Biochemist: The target is a DNA-binding protein, possibly just one domain of it: MTVNRKELARRIAHTGGYNIGDVERILEIYEDVVVTALLSGEEIKHGKLHKIILQELPVKKAFDGLNKKYFVREAKRVPKYKPLTRITDIELPAKEE

The starting antibody Fv, with each chain numbered sequentially, is: VH: QVQLQQSGAELVKPGASVKLSCKASGYTFIMYGIYWVKQRPGQGLEWIGEIGTLFDIKNFNEKFKSKATLTVDKSSSTAYMQLSSLTSEDSAVYYCTRVGGESYWGQGTLVTVSA VL: DIQMTQSPASLSVSVGETVTITCRASENVNGYLAWYQQKQGKSPQLLVYAADNLADGVPSRFSGSGSGTQYSLKINSLQSEDFGSYYCQHEYRFPATFGGGTKLEIK

In silico complex, binder last:
Amino acid sequence: MTVNRKELARRIAHTGGYNIGDVERILEIYEDVVVTALLSGEEIKHGKLHKIILQELPVKKAFDGLNKKYFVREAKRVPKYKPLTRITDIELPAKEE
Amino acid sequence: QVQLQQSGAELVKPGASVKLSCKASGYTFIMYGIYWVKQRPGQGLEWIGEIGTLFDIKNFNEKFKSKATLTVDKSSSTAYMQLSSLTSEDSAVYYCTRVGGESYWGQGTLVTVSA
Amino acid sequence: DIQMTQSPASLSVSVGETVTITCRASENVNGYLAWYQQKQGKSPQLLVYAADNLADGVPSRFSGSGSGTQYSLKINSLQSEDFGSYYCQHEYRFPATFGGGTKLEIK
């Protein structure tokens, strides 16, 4: 089973004693807040679950195979997930085949 | 395996109080909520309220807000519901239920209020 | 409070038939609706959560559907063990009210 945002909202709400509708709205807002922070050049650290860093990709000479030309790819920053200890410490038994 | 073991049947007089217990096992108690349900003989299900086990946040059906008190003991993984000022209208089976994943129900506790 | 109107209140059917039970919410519950089965003298058991997710161990002849204010439980090819009472419940906001129930009886 894949736990999606609606199921996360349901589980959080029951664990904490909150309205599911409110939690679902908070999780939607969380997504928007995270994206907005990243677009502003800020990084995210979410407790001990993960962080999102802005990884630099340097200027690079690249080949456009479609046009048979070299071009200069400009330096840019892209987001990258990094797991933290609450994730990296997880071990599960192997699945049976 | 998830189990909710409820306390035994109660025979009580009008005006008294009773405290029902619900002992959980087979899962991490603080990661799931507990709600309580009333069922009078031959009747449907009534939601009494929910206690969020992590922070002890309680939410009640207004009908039961002055009747029921919900608590948890995290160290024993046990939820409690106290019913006060009992009347014949409170004679019912009371269930506890784990919520926040797939729900599991206790076996129910019969409360009989008789003069 | 959000009221749940469940229909029919009772139904008399034969083994092998297909049954549909409906539940209407007075306000949008956004798919946060569960279905329970209660056999005579027993505790309720989860059939469906979040409108259309079948609980673990529930036979595939059961299915849930719906959105907004309108929800349904369908039982294909009814079996003898399916007789009993059925309840819907929303959990979108407090109080998490139940429907009035549907008693499913052998014809």
């Amino acid at each position: 089973m894949t736990v999606n945002r609606k199921e996360l909202a349901r589980r959080i709400a029951h664990t904490g004693g909150y309205n599911i509708g409110d939690v679902e709205r908070i999780l939607e807002i969380y997504e928007d807040v995270v994206v907005t922070a990243l677009l502003s050049g800020e990084e995210i650290k979410h407790g001990k679950l993960h962080k999102i860093i802005l990884q630099e990709l340097p200027v690079k000479k690249a080949f456009d195979g479609l046009n048979k030309k070299y071009f200069v790819r400009e330096a840019k920053r892209v987001p990258k997930y990094k797991p933290l200890t609450r994730i990296t410490d997880i071990e599960l038994p192997a699945k049976e085949e | 395996q998830v189990q909710l073991q409820q306390s035994g049947a109660e025979l009580v007089k009008p005006g008294a109080s009773v405290k029902l217990s619900c002992k959980a096992s087979g899962y991490t108690f603080i990661m799931y909520g507990i709600y309580w349900v009333k069922q009078r003989p031959g009747q449907g299900l009534e939601w009494i309220g929910e206690i969020g086990t992590l922070f002890d946040i309680k939410n009640f059906n207004e009908k039961f807000k002055s009747k029921a008190t919900l608590t948890v003991d995290k160290s024993s993984s046990t939820a409690y519901m106290q019913l006060s000022s009992l009347t014949s209208e409170d004679s019912a089976v009371y269930y506890c239920t784990r919520v926040g994943g797939e729900s599991y129900w206790g076996q129910g506790t019969l409360v009989t209020v008789s003069a | 409070d959000i009221q749940m109107t469940q229909s029919p209140a009772s139904l008399s059917v034969s083994v092998g038939e297909t049954v549909t039970i409906t539940c209407r919410a007075s306000e949008n519950v956004n798919g946060y609706l569960a279905w329970y089965q209660q056999k005579q003298g027993k505790s309720p058991q989860l059939l469906v959560y979040a409108a259309d997710n079948l609980a673990d161990g529930v036979p595939s002849r059961f299915s849930g559907s719906g959105s907004g204010t309108q929800y349904s439980l369908k039982i294909n090819s009814l079996q003898s063990e399916d007789f009993g009472s059925y309840y819907c419940q929303h959990e979108y906001r407090f109080p998490a009210t139940f429907g009035g129930g549907t008693k499913l009886e052998i014809k």

Structural biologist: All the structures and binding outcomes here are computed predictions, not measurements.

Biochemist: Relative to the starting design, would heavy-chain Tyr32Phe/Gly33Tyr be expected to raise or lower binding?

Structural biologist: Lower it sharply, most likely. In the parent, both positions lie in CDR-H1: Tyr32 grazes target His14 and Thr15, and Gly33 forms a backbone-to-backbone hydrogen bond with His14. The mutant has no reliable pose. A ring replacing glycine may crowd that close approach, but this design cannot separate the two mutations.

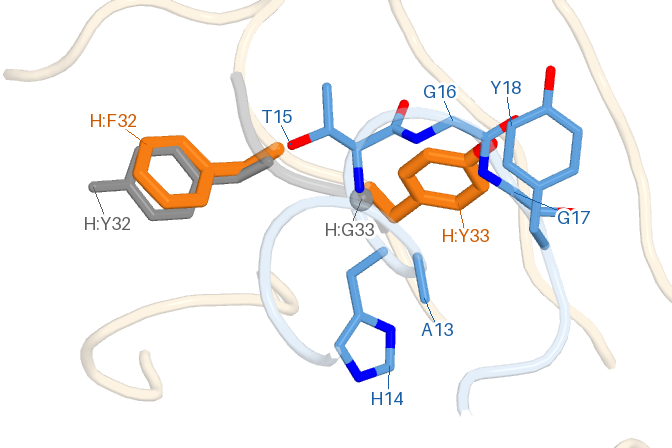
Heavy-chain Tyr32Phe/Gly33Tyr is overlaid on the parent's pose near target His14 and Thr15, with old side chains gray, new ones orange and target residues blue. Here and below, any dashes link polar atoms that lie close in one sampled model; the text follows the consensus of the predictions, so the two can differ.

Biochemist: Evaluate heavy-chain Ile57Arg: better, worse or equivalent?

Structural biologist: Equivalent, by prediction. Ile57 in CDR-H2 packs against target Gly17 and Tyr18. Arginine keeps those contacts, reaches Gly16 and hydrogen-bonds to the Gly17 backbone. The new bond may only repay the cost of taking a flexible, charged group out of water. The parent stays.

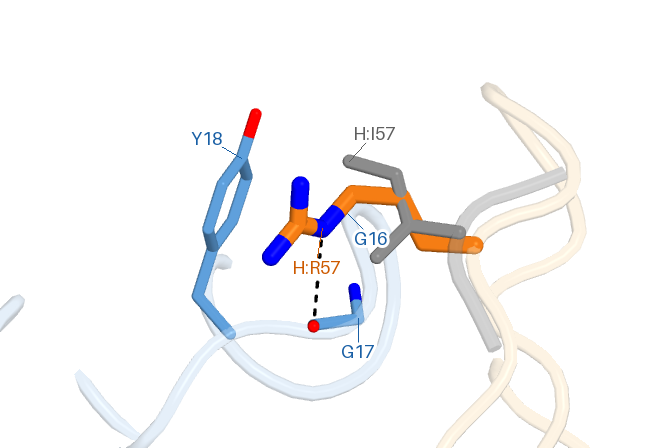
Heavy-chain Ile57Arg is shown beside target Gly16, Gly17 and Tyr18.

Biochemist: What does heavy-chain Gly100Ser do to binding?

Structural biologist: It weakens predicted binding. Gly100 in CDR-H3 lightly touches target Arg10, Arg11 and His14. With serine, the complex cannot be placed confidently, so I can only suggest that the loop needs glycine's small size or backbone freedom.

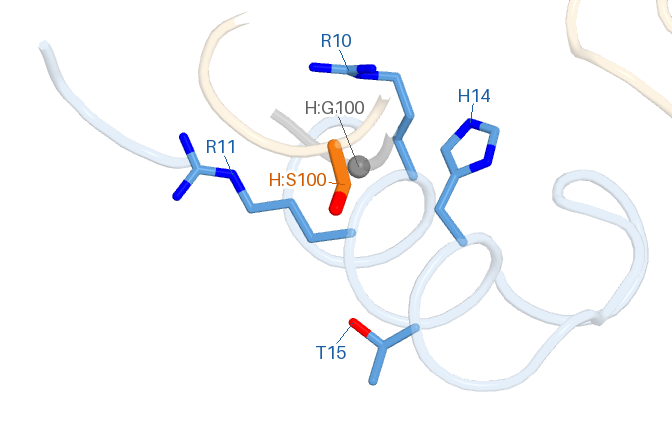
Heavy-chain Gly100Ser is shown with target Arg10, Arg11, His14 and Thr15.

Biochemist: Does heavy-chain Gly52Ser/Val99Thr make a better or a worse binder?

Structural biologist: A worse one, as modelled. Gly52 in CDR-H2 skims the target from His14 to Gly17, while Val99 in CDR-H3 rests against His14. Again there is no trustworthy pose. Serine adds bulk and threonine makes a nonpolar contact polar; either could be responsible.

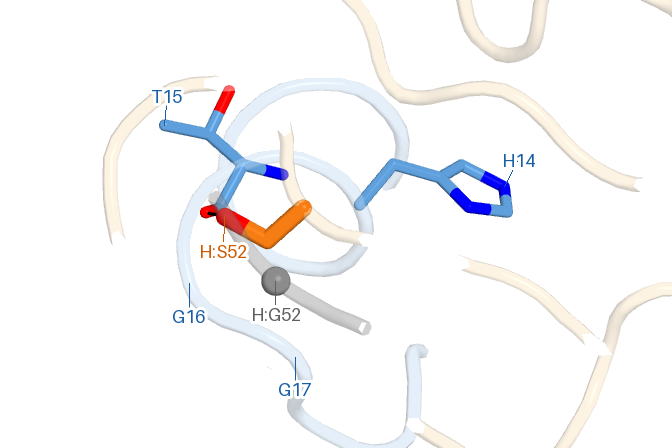
Heavy-chain Gly52Ser is shown against target His14 through Gly17.

Biochemist: Would heavy-chain Ile30Phe with light-chain Tyr32Lys raise or lower binding?

Structural biologist: Lower it greatly, the prediction says. Heavy-chain Ile30 only brushes target Thr15. Light-chain Tyr32 in CDR-L1, however, lies against target Lys6, Arg10, Ile20 and Glu24, and hydrogen-bonds to Glu24. The mutant's pose is unresolved. I suspect the lost tyrosine, though both mutations could contribute.

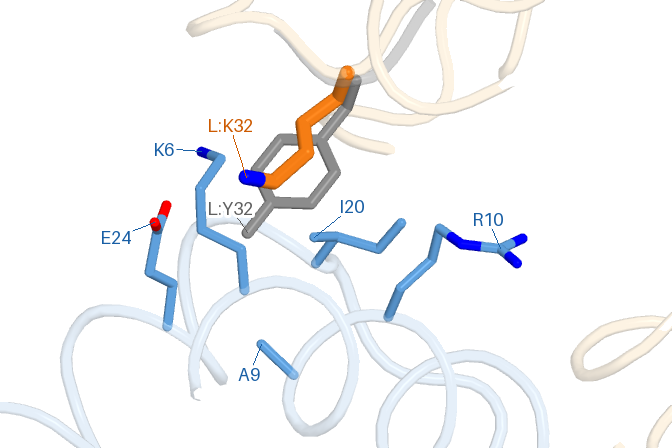
Light-chain Tyr32Lys is overlaid on the parent's pose among target Lys6, Arg10, Ile20 and Glu24.

Biochemist: How does heavy-chain Thr53Ile rate against the parent?

Structural biologist: It is a better predicted binder, and becomes the new parent. This CDR-H2 position makes only glancing contact with target Thr15, before and after. Heavy-chain Leu54 actually loses its backbone hydrogen bond to Thr15, and light-chain Glu91 loses packing against target Arg10 and Ile20. The contacts do not explain the gain.

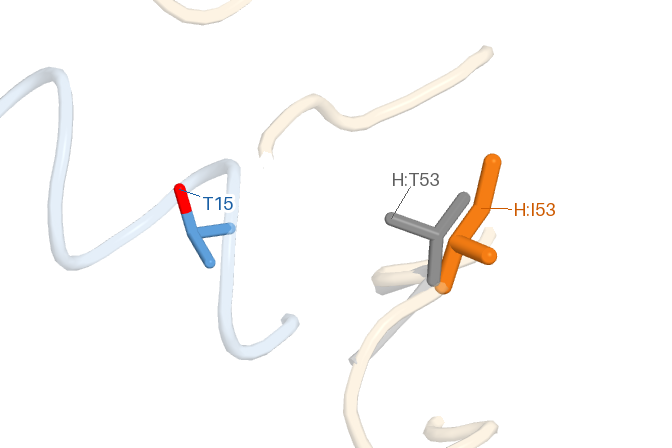
Heavy-chain Thr53Ile is shown next to target Thr15.

Biochemist: What does heavy-chain Tyr32Phe do on its own?

Structural biologist: Nothing notable; predicted binding holds steady, and the parent is unchanged. Either ring just grazes target His14 and Thr15, so the hydroxyl seems dispensable. That points to Gly33Tyr as the trouble in the first design, although the parent now differs.

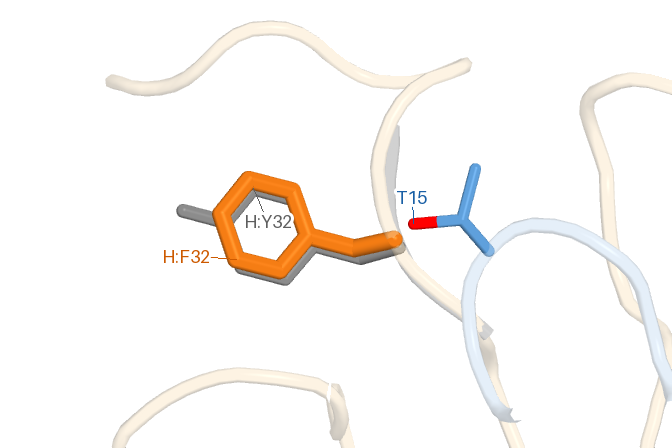
Heavy-chain Tyr32Phe is shown near target Thr15.

Biochemist: Is the binder better or worse with heavy-chain Ile57Arg and light-chain Arg93Tyr together?

Structural biologist: Better, as computed, and both carry forward. Heavy-chain Arg57 adds hydrogen bonds to the backbone of target Gly16 and Gly17. In CDR-L3, Arg93 packs only against target Asn19, whereas tyrosine covers Asn19 and Gly21 and hydrogen-bonds to Asp22. A flat ring plausibly suits the surface that glycine leaves open. Light-chain Tyr92 also gains a hydrogen bond to target Glu24, and the bond from heavy-chain Leu54 to Thr15 returns. Since Ile57Arg alone is neutral, the tyrosine is the likelier contributor.

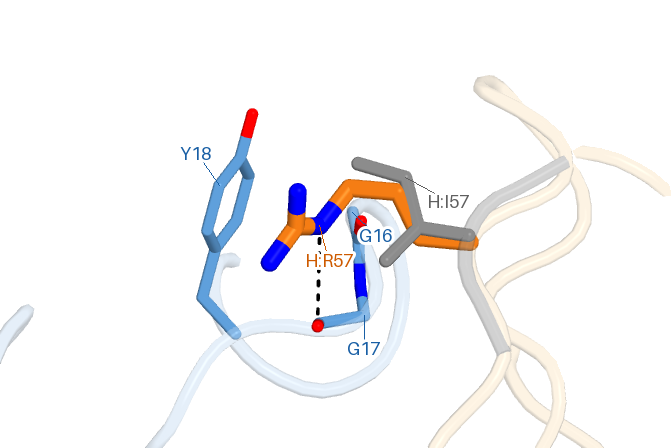
Heavy-chain Ile57Arg is shown along target Gly16, Gly17 and Tyr18.

Biochemist: Should heavy-chain Gly33Arg/Gly52Ala raise or lower binding?

Structural biologist: Lower it a great deal, most likely. Arg33 packs against and hydrogen-bonds to target His14, but glycine's backbone-to-backbone bond is gone. Heavy-chain Glu50 loses its bond to His14 too, and Leu54 its bond to target Thr15. Ala52, like the glycine, barely reaches the target. Despite some new contacts nearby, the added bulk seems to disturb the fit around this helix end, with each mutation's share unknown.

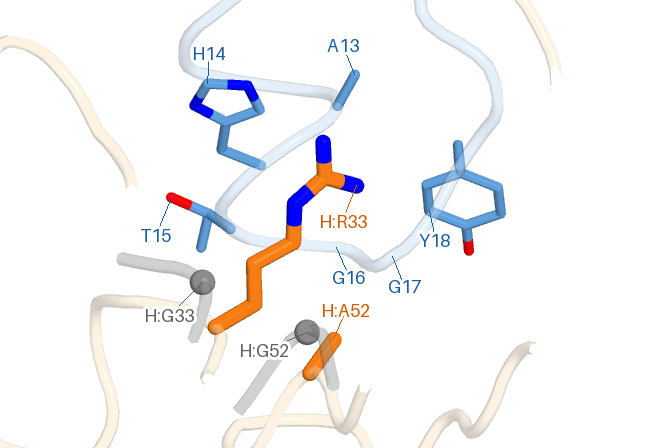
Heavy-chain Gly33Arg/Gly52Ala is shown beside target Ala13 through Tyr18.

Biochemist: Evaluate heavy-chain Gly100Ser in the current parent.

Structural biologist: A worse binder again, by prediction. Serine packs against target Arg11 and His14, where glycine hardly touches. Meanwhile light-chain Tyr32 loses its packing on target Arg10, and heavy-chain Leu54 its bond to Thr15. Filling this space may nudge the antibody away from contacts elsewhere.

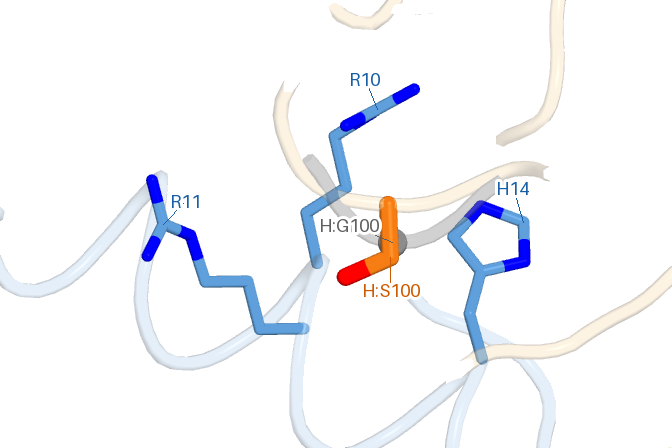
Heavy-chain Gly100Ser is shown facing target Arg10, Arg11 and His14.

Biochemist: What does the reversion, heavy-chain Arg57Ile, do to binding?

Structural biologist: Very little, as modelled, so the parent keeps arginine. Isoleucine still packs against target Gly17 and Tyr18, but gives up the Gly16 contact and the hydrogen bonds to the target backbone. Those bonds appear to be worth little, which leaves light-chain Arg93Tyr as the main source of the paired gain.

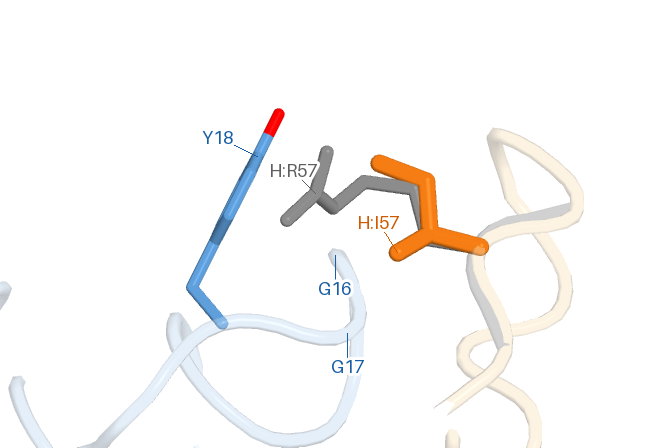
Heavy-chain Arg57Ile is shown with target Gly16, Gly17 and Tyr18.

Biochemist: Does heavy-chain Asn59Met with light-chain Phe94Leu give a better or a worse binder?

Structural biologist: A worse one is predicted. Heavy-chain Asn59 in CDR-H2 hydrogen-bonds to the backbone of target Gly17, and methionine trades that for packing on Gly17 and Tyr18. Light-chain Phe94 in CDR-L3 lies across the target's Gly17 to Asn19 loop; leucine keeps the backbone bond to Asn19 but loses the packing. Either loss could matter.

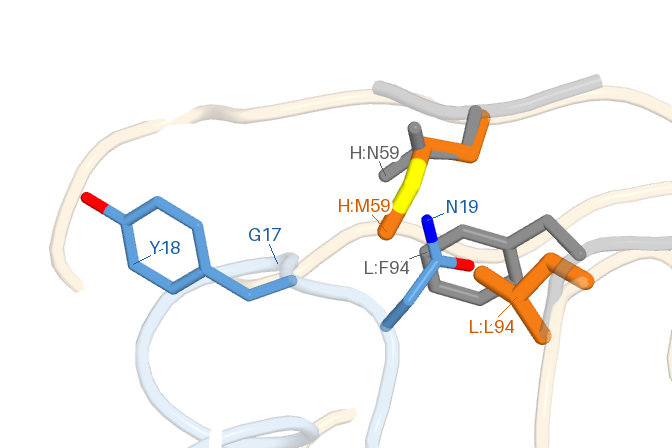
Heavy-chain Asn59Met and light-chain Phe94Leu are shown around target Gly17, Tyr18 and Asn19.

Biochemist: Would light-chain Glu91Trp be expected to raise or lower binding?

Structural biologist: Lower it severely, in all likelihood. Glu91 in CDR-L3 forms a salt bridge with target Arg10, hydrogen-bonds to His14 and packs against Arg10 and Ile20. No dependable pose emerges with tryptophan. It has no charge to pair with the arginine and is probably too large for the site.

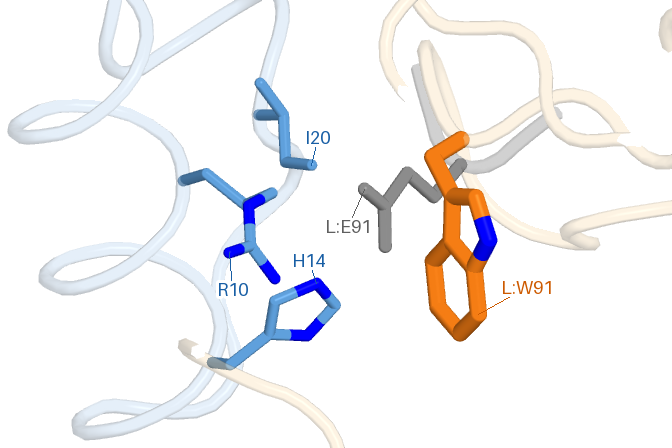
Light-chain Glu91Trp is shown among target Arg10, His14 and Ile20.

Biochemist: Where does light-chain Tyr32Lys alone fall: better, worse or equivalent?

Structural biologist: Far worse, by prediction. Lysine makes a salt bridge with target Glu24 and still touches Ile20, but it loses the ring's packing against Lys6, Arg10 and Glu24, and brings a positive charge close to Lys6. Light-chain Asn30 also loses its bond to Lys6, and Tyr49 its contact with target Met1. One salt bridge apparently cannot replace a broad aromatic contact on a patch of mixed charge. This mutation could account for the earlier loss alongside heavy-chain Ile30Phe.

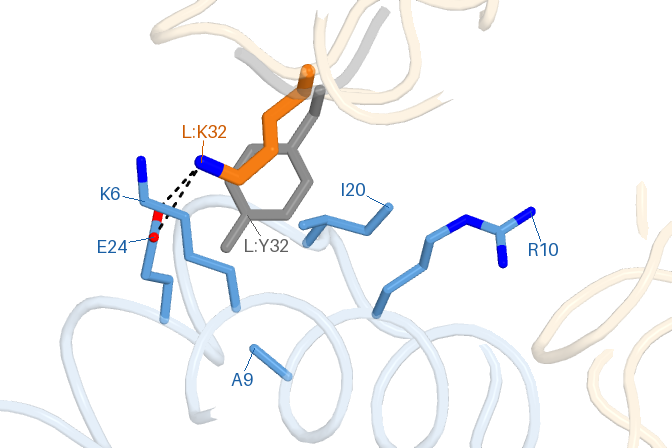
Light-chain Tyr32Lys is shown with target Lys6, Ala9, Arg10, Ile20 and Glu24.

Biochemist: What do heavy-chain Gly33Ser and light-chain Tyr93Leu do together?

Structural biologist: They weaken predicted binding. Ser33 keeps the backbone bond to target His14 and adds another through its hydroxyl, yet heavy-chain Glu50 loses its bond to His14 and Leu54 loses contact with target Thr15. Light-chain Leu93 retains only target Asn19, giving up Gly21 and the bond to Asp22. A few contacts form elsewhere, but both sites look compromised, and I cannot divide the blame.

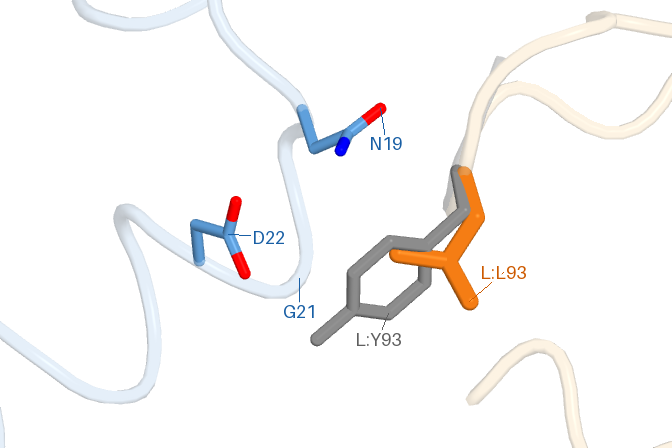
Light-chain Tyr93Leu is shown beside target Asn19, Gly21 and Asp22.

Biochemist: Does heavy-chain Leu54Tyr make the binder better or worse?

Structural biologist: Better, as computed, and it becomes the parent. Both residues pack against target Thr15 and share a backbone hydrogen bond with it, while heavy-chain Arg57 loses its hold on target Gly16. The ring may cover Thr15 more fully, but the contacts show no clear reason for the gain.

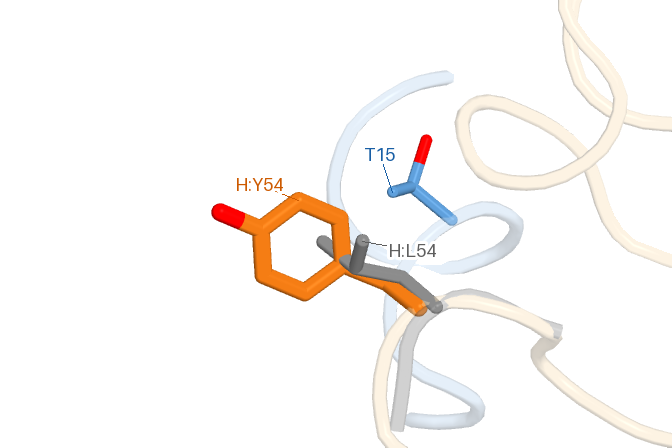
Heavy-chain Leu54Tyr is shown against target Thr15.

Biochemist: Which design is best overall?

Structural biologist: That one, carrying heavy-chain Thr53Ile/Leu54Tyr/Ile57Arg and light-chain Arg93Tyr. It is predicted to bind far better than the starting design, with moderate confidence in the modelled interface. Its sequence is: VH: QVQLQQSGAELVKPGASVKLSCKASGYTFIMYGIYWVKQRPGQGLEWIGEIGIYFDRKNFNEKFKSKATLTVDKSSSTAYMQLSSLTSEDSAVYYCTRVGGESYWGQGTLVTVSA VL: DIQMTQSPASLSVSVGETVTITCRASENVNGYLAWYQQKQGKSPQLLVYAADNLADGVPSRFSGSGSGTQYSLKINSLQSEDFGSYYCQHEYYFPATFGGGTKLEIK

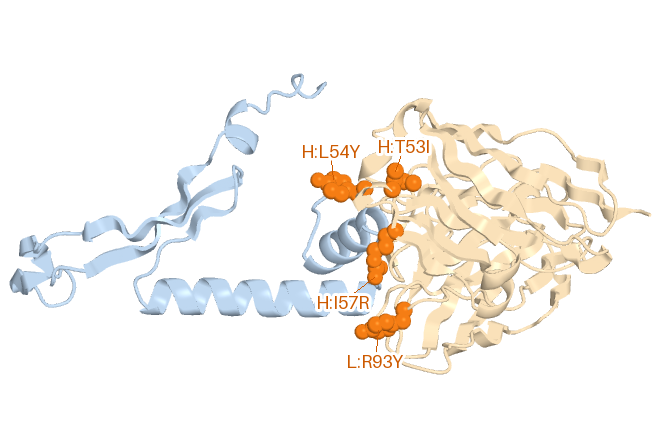
The whole final complex is shown with the target pale blue, the binder pale orange and the side chains that differ from the start as orange spheres.

Biochemist: So what does this target want from a binder?

Structural biologist: On the light chain, the predictions favor Tyr32 spread across target Lys6, Arg10, Ile20 and Glu24, and the acidic Glu91 paired with target Arg10 and His14. They favor Tyr93 over target Asn19 and Gly21, where it hydrogen-bonds to Asp22 and, in the final design, Arg25. Light-chain Phe94 and heavy-chain Asn59 seem worth keeping against the target's Gly17 to Asn19 loop, though they are only changed together.

On the heavy chain, the predictions favor a close fit around target His14: glycine at position 100, and probably at 33 and 52, where the evidence comes from paired mutations. Beside target Thr15 they prefer Ile53 and Tyr54, for reasons that remain unclear. Heavy-chain position 32 accepts tyrosine or phenylalanine, and 57 accepts isoleucine or arginine.

What they disfavor is lysine at light-chain 32, tryptophan in place of the acid at light-chain 91, and side chains added to those heavy-chain glycines, even when the new side chain makes contacts of its own.